Side-chain swaps in a minibinder against a DUF4286 protein

Target, a DUF4286 domain-containing protein from Bacteroidota: MIIYNVTTKVTNNINEEWLRWMKQEHIPKIMATGLFHDFRICRLLEQDDQDGPTYSIQYFTDTLENYQTYLSEHAPALRQSSYLLFGSQFVSFRTVMQVV

Starting 71-residue minibinder: REPELYILEIGDYNIYILITPRGSIYILFVPKDVKDEDTEENLIAIFSKSGRVYIGLMTLAEFKRAVEFFR

Backbone model:
């Protein structure tokens, strides 16, 4: 099982709207690709939150091929939609992991 | 107070280094054949804070926006 993890720090100014948009729009669009079968969103604890909170969004899939398909065919447009709404008020860092 | 940005040419890469005002470090490995426009290609990135190092992915566009986040 593969976990596509996105760690995202957001400014305090956008936090409430960004979290609502993540849950109501962005995550559902990613799930609608059919490439992931589950997700989890968590706030990271024990972080320096002066610049804003940090979240981990994990998407679960069975194969590396599904993740690679997401990256090539869907991710660019979905990243563009995030940028158009929130500009430079978030920063993301991605890791891919396998459940062992 | 201000983020610091450095660009180093090493081998076939331009290495972008962001040092945030709070001491976090982002490093992005950008192949020299990437043109001046924003790229959506996932590139190898390193994040470091408090002596811990994480390897992951960022695009050049995302890295440039991270510079503005910390401004």
């Amino acid at each position: 099982m593969i976990i596509y993890n996105v760690t995202t720090k957001v400014t305090n100014n956008i936090n409430e709207e960004w979290l609502r948009w993540m849950k109501q729009e962005h995550i559902p669009k990613i799930m609608a690709t059919g490439l992931f079968h589950d997700f989890r969103i968590c706030r990271l604890l024990e972080q320096d939150d002066q610049d804003g909170p940090t979240y981990s969004i994990q998407y679960f899939t069975d194969t590396l091929e599904n993740y690679q398909t997401y990256l090539s065919e869907h991710a660019p447009a979905l990243r563009q939609s995030s940028y158009l709404l929130f500009g430079s008020q978030f920063v993301s860092f991605r890791t891919v992991m396998q459940v062992v | 107070r201000e983020p610091e940005l450095y660009i180093l040419e090493i081998g076939d890469y331009n290495i972008y280094i962001l040092i945030t005002p709070r001491g976090s470090i982002y490093i992005l490995f950008v192949p020299k054949d990437v043109k001046d426009e924003d790229t959506e290609e996932n590139l190898i990135a390193i994040f470091s804070k408090s002596g811990r190092v994480y390897i992951g992915l960022m695009t050049l566009a995302e890295f440039k926006r991270a510079v503005e986040f910390f401004r």

The site spanned the target's strand residues Phe90 to Thr95, neighboring Lys9 to Thr11, a polar loop around Asp48, and helical Arg79 and Tyr83. No binder was made or assayed; all structures and binding effects are predictions. Each step was compared with the reference, the best design up to that point. Swaps always refer to the binder.

1. R22Q was computed to be neutral. In a binder loop, Arg22 had formed a salt bridge with target Asp48 and a hydrogen bond with Gln50, whereas glutamine only grazed Asp48 and Asp51. These polar contacts apparently contributed little.

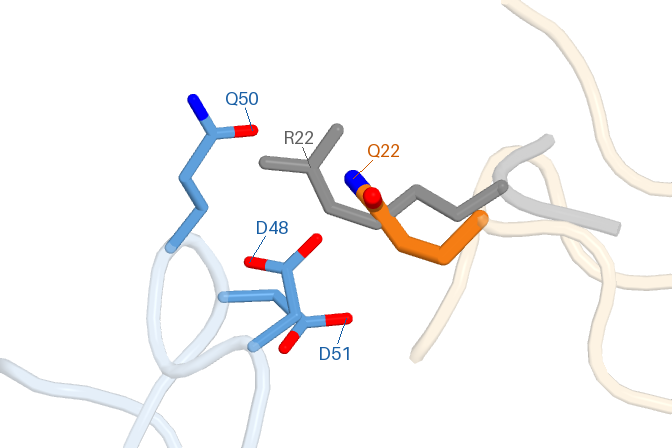
R22Q beside target Asp48, Gln50 and Asp51, with the old side chain gray, the new one orange and target residues blue. The close-ups each come from a single predicted structure, whose polar contacts are dashed; only those that persist from model to model count as bonds in the text.

2. E40K/R65I/F69N was computed to be strongly unfavorable, and the binder could no longer be placed reliably. Its loop residue Glu40 had paired with target Arg79. From its helix, Arg65 had rested on target Tyr83, and Phe69 had filled a patch formed by Lys9 to Thr11 and Gln89 to Val91. Charge reversal and lost nonpolar surface were both plausible causes.

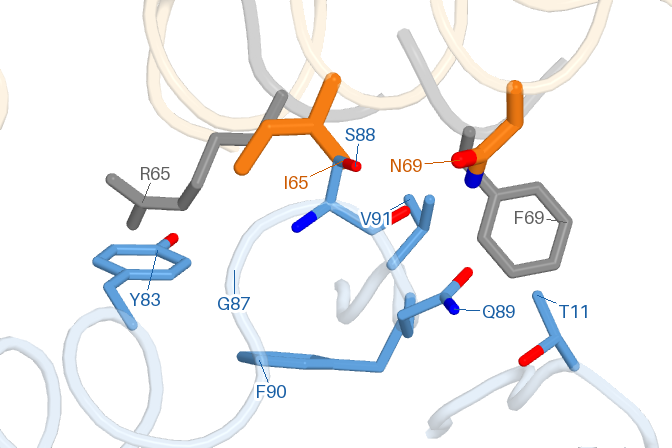
F69N and R65I with target Thr11, Tyr83 and Gly87 to Val91.

3. F69E alone was also computed to be strongly unfavorable, leaving the binding mode uncertain. A carboxylate is costly to withdraw from water, and probably could not replace the ring against target Val10, Phe90 and Val91, even with Lys9 nearby.

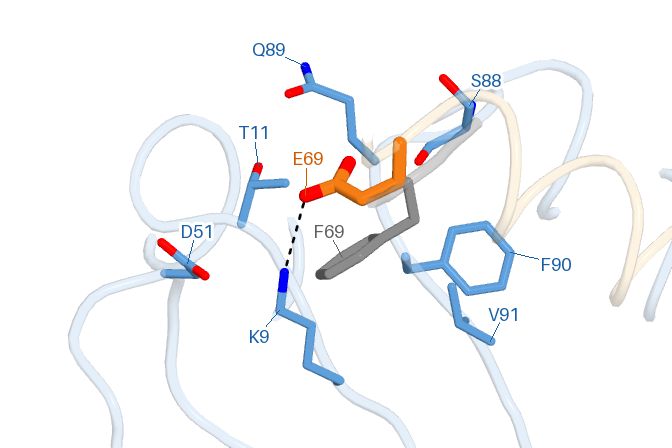
F69E with target Lys9, Thr11, Asp51 and Ser88 to Val91.

4. For R22Y/T59Q/F69L, the computed effect was highly unfavorable, with no dependable placement. Binder Thr59, in a loop, had only skimmed target Arg79 and Arg94. Leucine kept position 69 nonpolar but has less reach than phenylalanine, a possible cause that could not be separated from the other swaps.

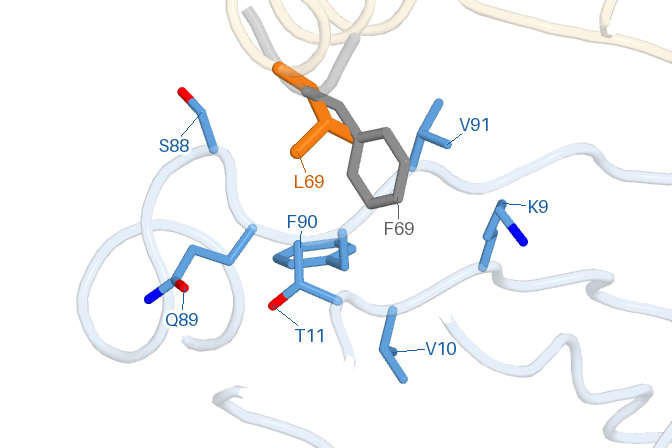
F69L against target Lys9 to Thr11 and Ser88 to Val91.

5. E40D made no appreciable computed difference. The shorter acid lost the salt bridge to target Arg79, but kept the backbone hydrogen bond and touched Pro76. Binder Asn42 meanwhile moved its hydrogen bond from target Arg94 to Arg79, perhaps compensating.

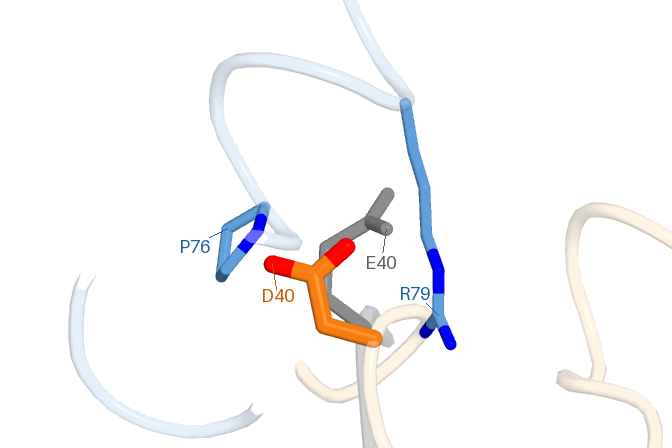
E40D near target Pro76 and Arg79.

6. R52N was computed to be favorable, and the variant became the reference. Neither arginine nor asparagine made lasting contact with the target from this position in the binder's fifth strand, so the contacts did not explain the gain.

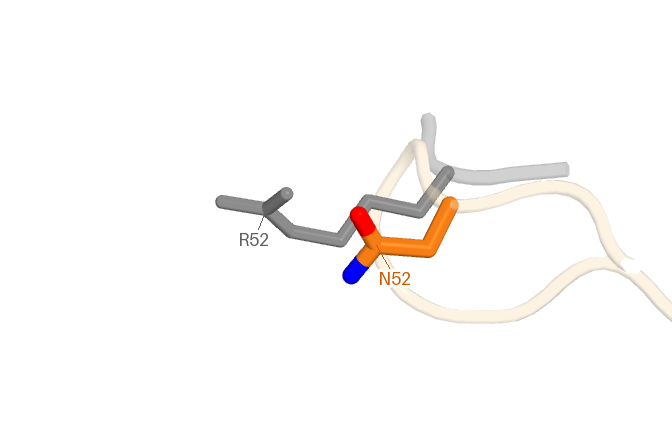
R52N, with no target residue close enough to be drawn.

7. The computed result of R22K/N42I/T59S/F69L was unfavorable. Binder Leu69 reached only Gln89 and Val91 of the target patch, Ile42 lost the hydrogen bond to Arg94, and Glu40 released Arg79. New salt bridges, from binder Lys22 to target Asp51 and binder Glu41 to target Arg79, evidently did not offset these losses. Binder Ser59 stayed peripheral.

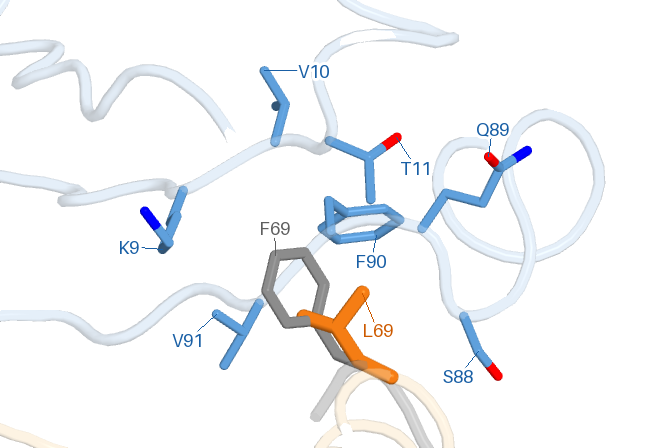
F69L beside target Lys9 to Thr11 and Ser88 to Val91.

8. R22D/I46L/I55L/L57F was computed to be about level with the reference, although binder Asp22 placed a like charge near target Asp51. The strand swaps at 46 and 55 involved only marginal contacts, and binder Tyr54 slipped off target Phe93. Binder Phe57 retained the hydrogen bond to target Arg94, which joins backbone to backbone and needs no particular side chain.

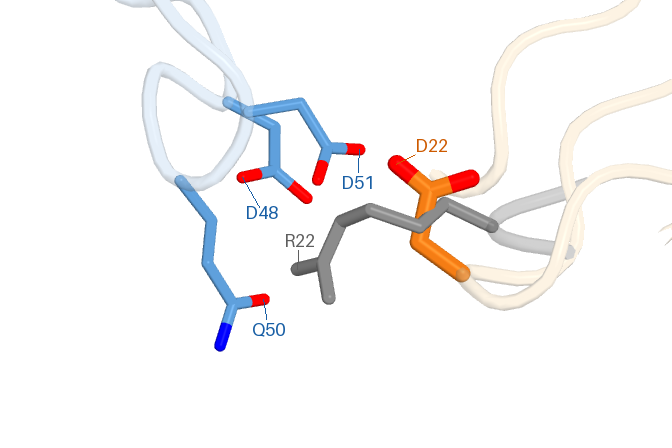
R22D near target Asp48, Gln50 and Asp51.

9. S24N/F47D/F69M was computed to be strongly favorable and gave the new reference. On the binder's strands, Asn24 gained a hydrogen bond to target Asp48, while Asp47 gave up the ring's contact with Phe93 to meet Gln47 and hydrogen-bond to the Asp48 backbone. Binder Leu43 now covered target Phe93, and Glu40 added a salt bridge to Arg94. Long, flexible Met69 spanned the same patch as phenylalanine. Better polar pairing with the target loop may have helped, but no swap was isolated.

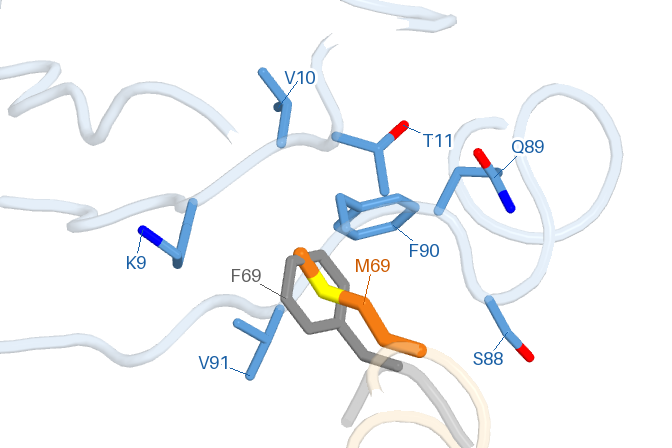
F69M against target Lys9 to Thr11 and Ser88 to Val91.

10. With E40Q/R65K/M69K/F70M, the computed outcome was strongly unfavorable and no trustworthy complex emerged. The swaps neutralized the partner of target Arg79 and Arg94, altered helix contacts with Tyr83 and Lys9, and put a charge at position 69. The last change echoed F69E, though its share of the loss was unknown.

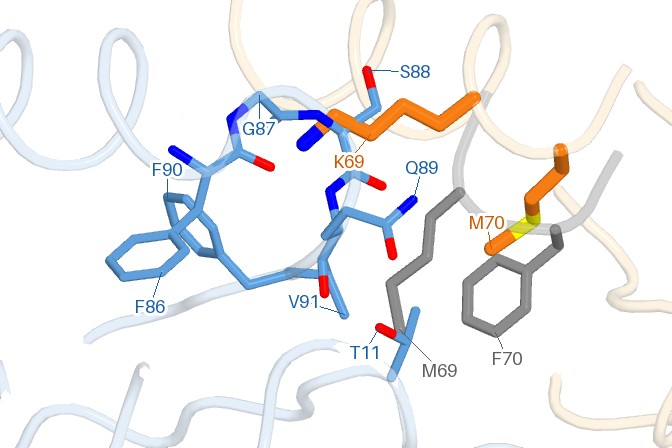
M69K and F70M, laid onto the earlier design's pose, with target Thr11 and Phe86 to Val91.

11. R22T/Y54F/G56H/L57E was computed to be unfavorable by a wide margin. Binder Thr22 replaced the salt bridge to target Asp48 with a hydrogen bond, Phe54 lacked the hydroxyl that had bonded to Gln47, and Glu57 kept its backbone bonds. Binder His56 pressed against target Phe93 to Thr95, while binder Ile55 lost its backbone bond to Thr95 and Met58 left Phe93. Bulk in place of glycine may have disturbed the strand pairing.

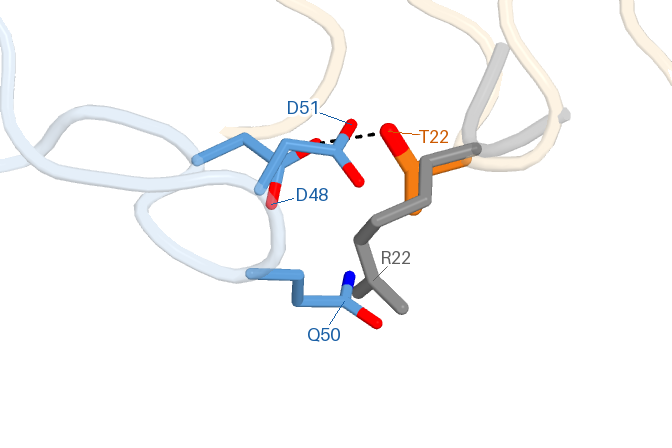
R22T beside target Asp48, Gln50 and Asp51.

12. E40D/E41S/A45F/D47F proved unfavorable in the computation. None of the new residues held a stable contact, so the salt bridges to target Arg79 and Arg94, the alanine's contact with Phe93 and the bond to the Asp48 backbone disappeared. Binder Asn24 also released target Asp48. Since E40D alone had been tolerated earlier, the combination or the changed background probably mattered.

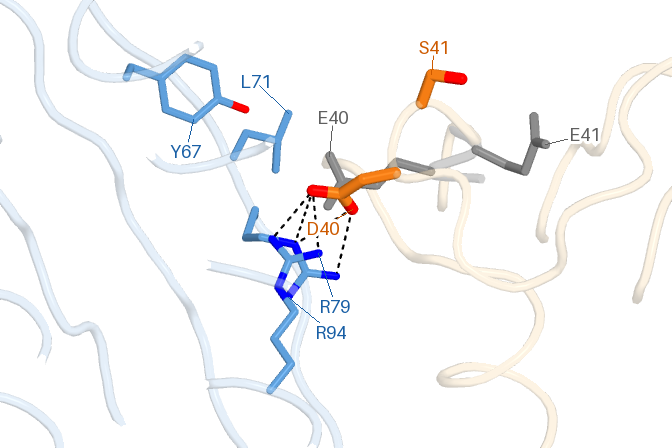
E40D and E41S with target Tyr67, Leu71, Arg79 and Arg94.

13. A45F by itself was computed to be neutral. The ring lay against target Phe93, as alanine had from the same fourth-strand position, but binder Ser48 lost its bond to target Asp48 and Tyr54 its contact with Leu44. The extra bulk seemed to bring no net benefit.

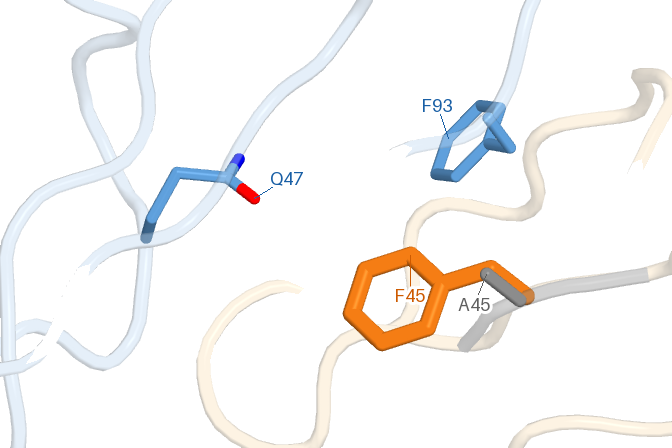
A45F with target Gln47 and Phe93.

14. I10D/P31D/E37D/L57N was computed to be favorable and was carried forward as the reference. The new aspartates did not engage the target, and binder Asn57 kept the same backbone bonds to target Arg94 as leucine. Binder Arg22 merely lost touch with target Asp51, so the contacts offered no explanation.

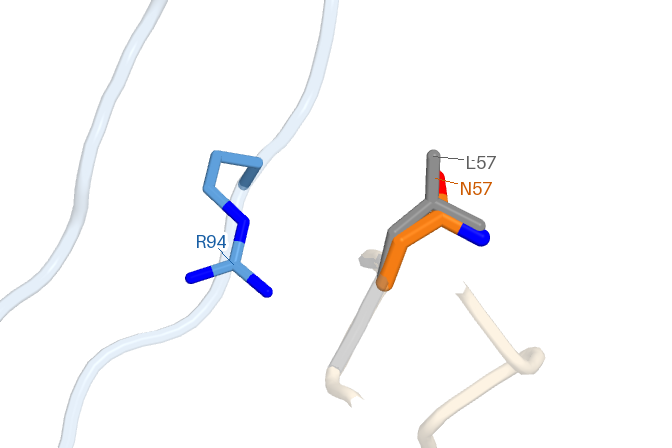
L57N beside target Arg94.

15. For R22W/N57I/R65M, the computed change was unfavorable despite added packing. Binder Ile57 leaned on target Arg94, and Met65 extended from Tyr83 to Gly87 and Ser88. However, binder Trp22 shifted toward target Gln50 and Asp51, and both it and Asn24 lost their hold on Asp48. Trading polar bonds for nonpolar surface may have suited this site poorly.

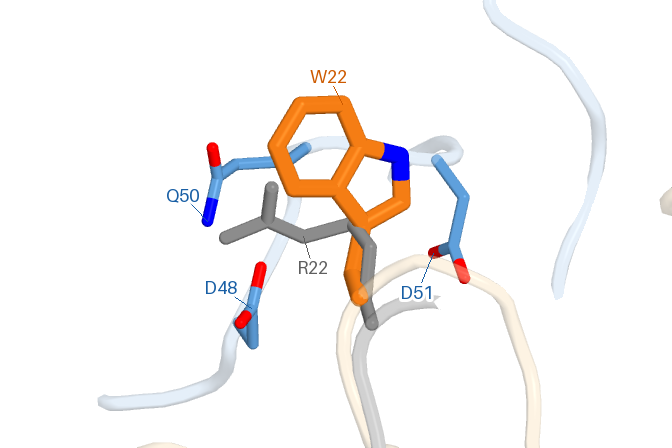
R22W with target Asp48, Gln50 and Asp51.

16. E40V/L43D/S48G was computed to be highly unfavorable. Binder Val40 could not pair with target Arg79 or Arg94, Asp43 set a charge against aromatic Phe93, and Gly48 lacked the hydroxyl that had bonded to Asp48. Binder Asn24 and Asn57 also lost hydrogen bonds. Any of these changes could have contributed.

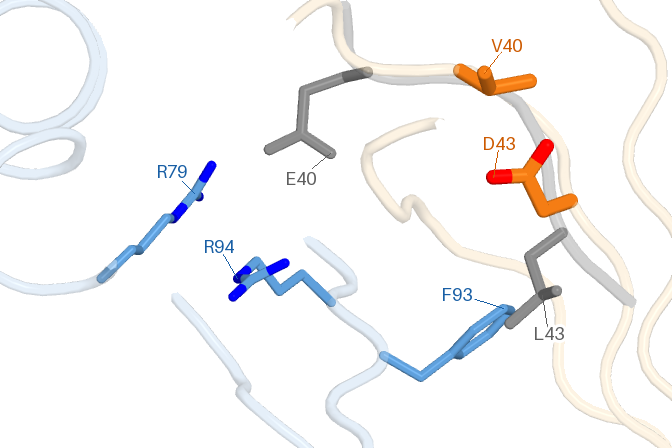
E40V and L43D with target Arg79, Phe93 and Arg94.

17. E62D, though conservative, was computed to be unfavorable. From the binder helix, aspartate kept the salt bridge to target Arg94 and added a hydrogen bond to Tyr83, but binder Asn57 lost a backbone bond to Arg94. The shorter acid may have held the arginine in a less useful position.

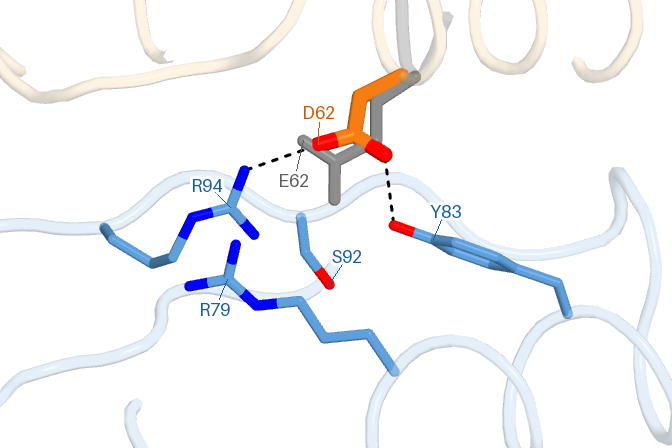
E62D with target Arg79, Tyr83, Ser92 and Arg94.

The best design came from step 14 and carried R52N, S24N/F47D/F69M and I10D/P31D/E37D/L57N. It was computed to be far more favorable than the start, with a confidently modelled interface.

Final sequence: REPELYILEDGDYNIYILITPRGNIYILFVDKDVKDDDTEENLIAIDSKSGNVYIGNMTLAEFKRAVEMFR

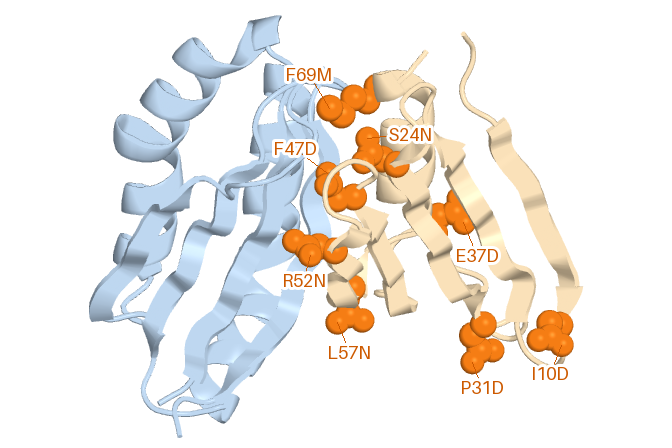
The final complex, with the target pale blue, the binder pale orange and side chains that differ from the start as orange spheres.

The predictions favored methionine or phenylalanine at binder position 69, covering target Lys9 to Thr11 and Gln89 to Val91. Glutamate there was disruptive alone, and leucine, asparagine and lysine appeared only in poorer designs. Binder Leu43, Ala45, Tyr54 and Met58 supplied nonpolar cover for target Phe93, while Tyr26 and Ala66 did so for Val91. The backbone at binder positions 55 and 57 bonded to target Thr95 and Arg94, with glycine retained at 56.

Around this core, the predictions favored glutamate at binder position 62 for target Arg94, an acid at 40 near Arg79, and polar partners for the Gln47 and Asp48 loop, namely binder Asn24, Asp47, Ser48 and the Tyr54 hydroxyl. Position 22 was more tolerant. The changes to avoid were shortening Glu62 and, on evidence largely from combined swaps, placing charge on the nonpolar patches, crowding the paired strand or stripping the polar groups that met target Asp48.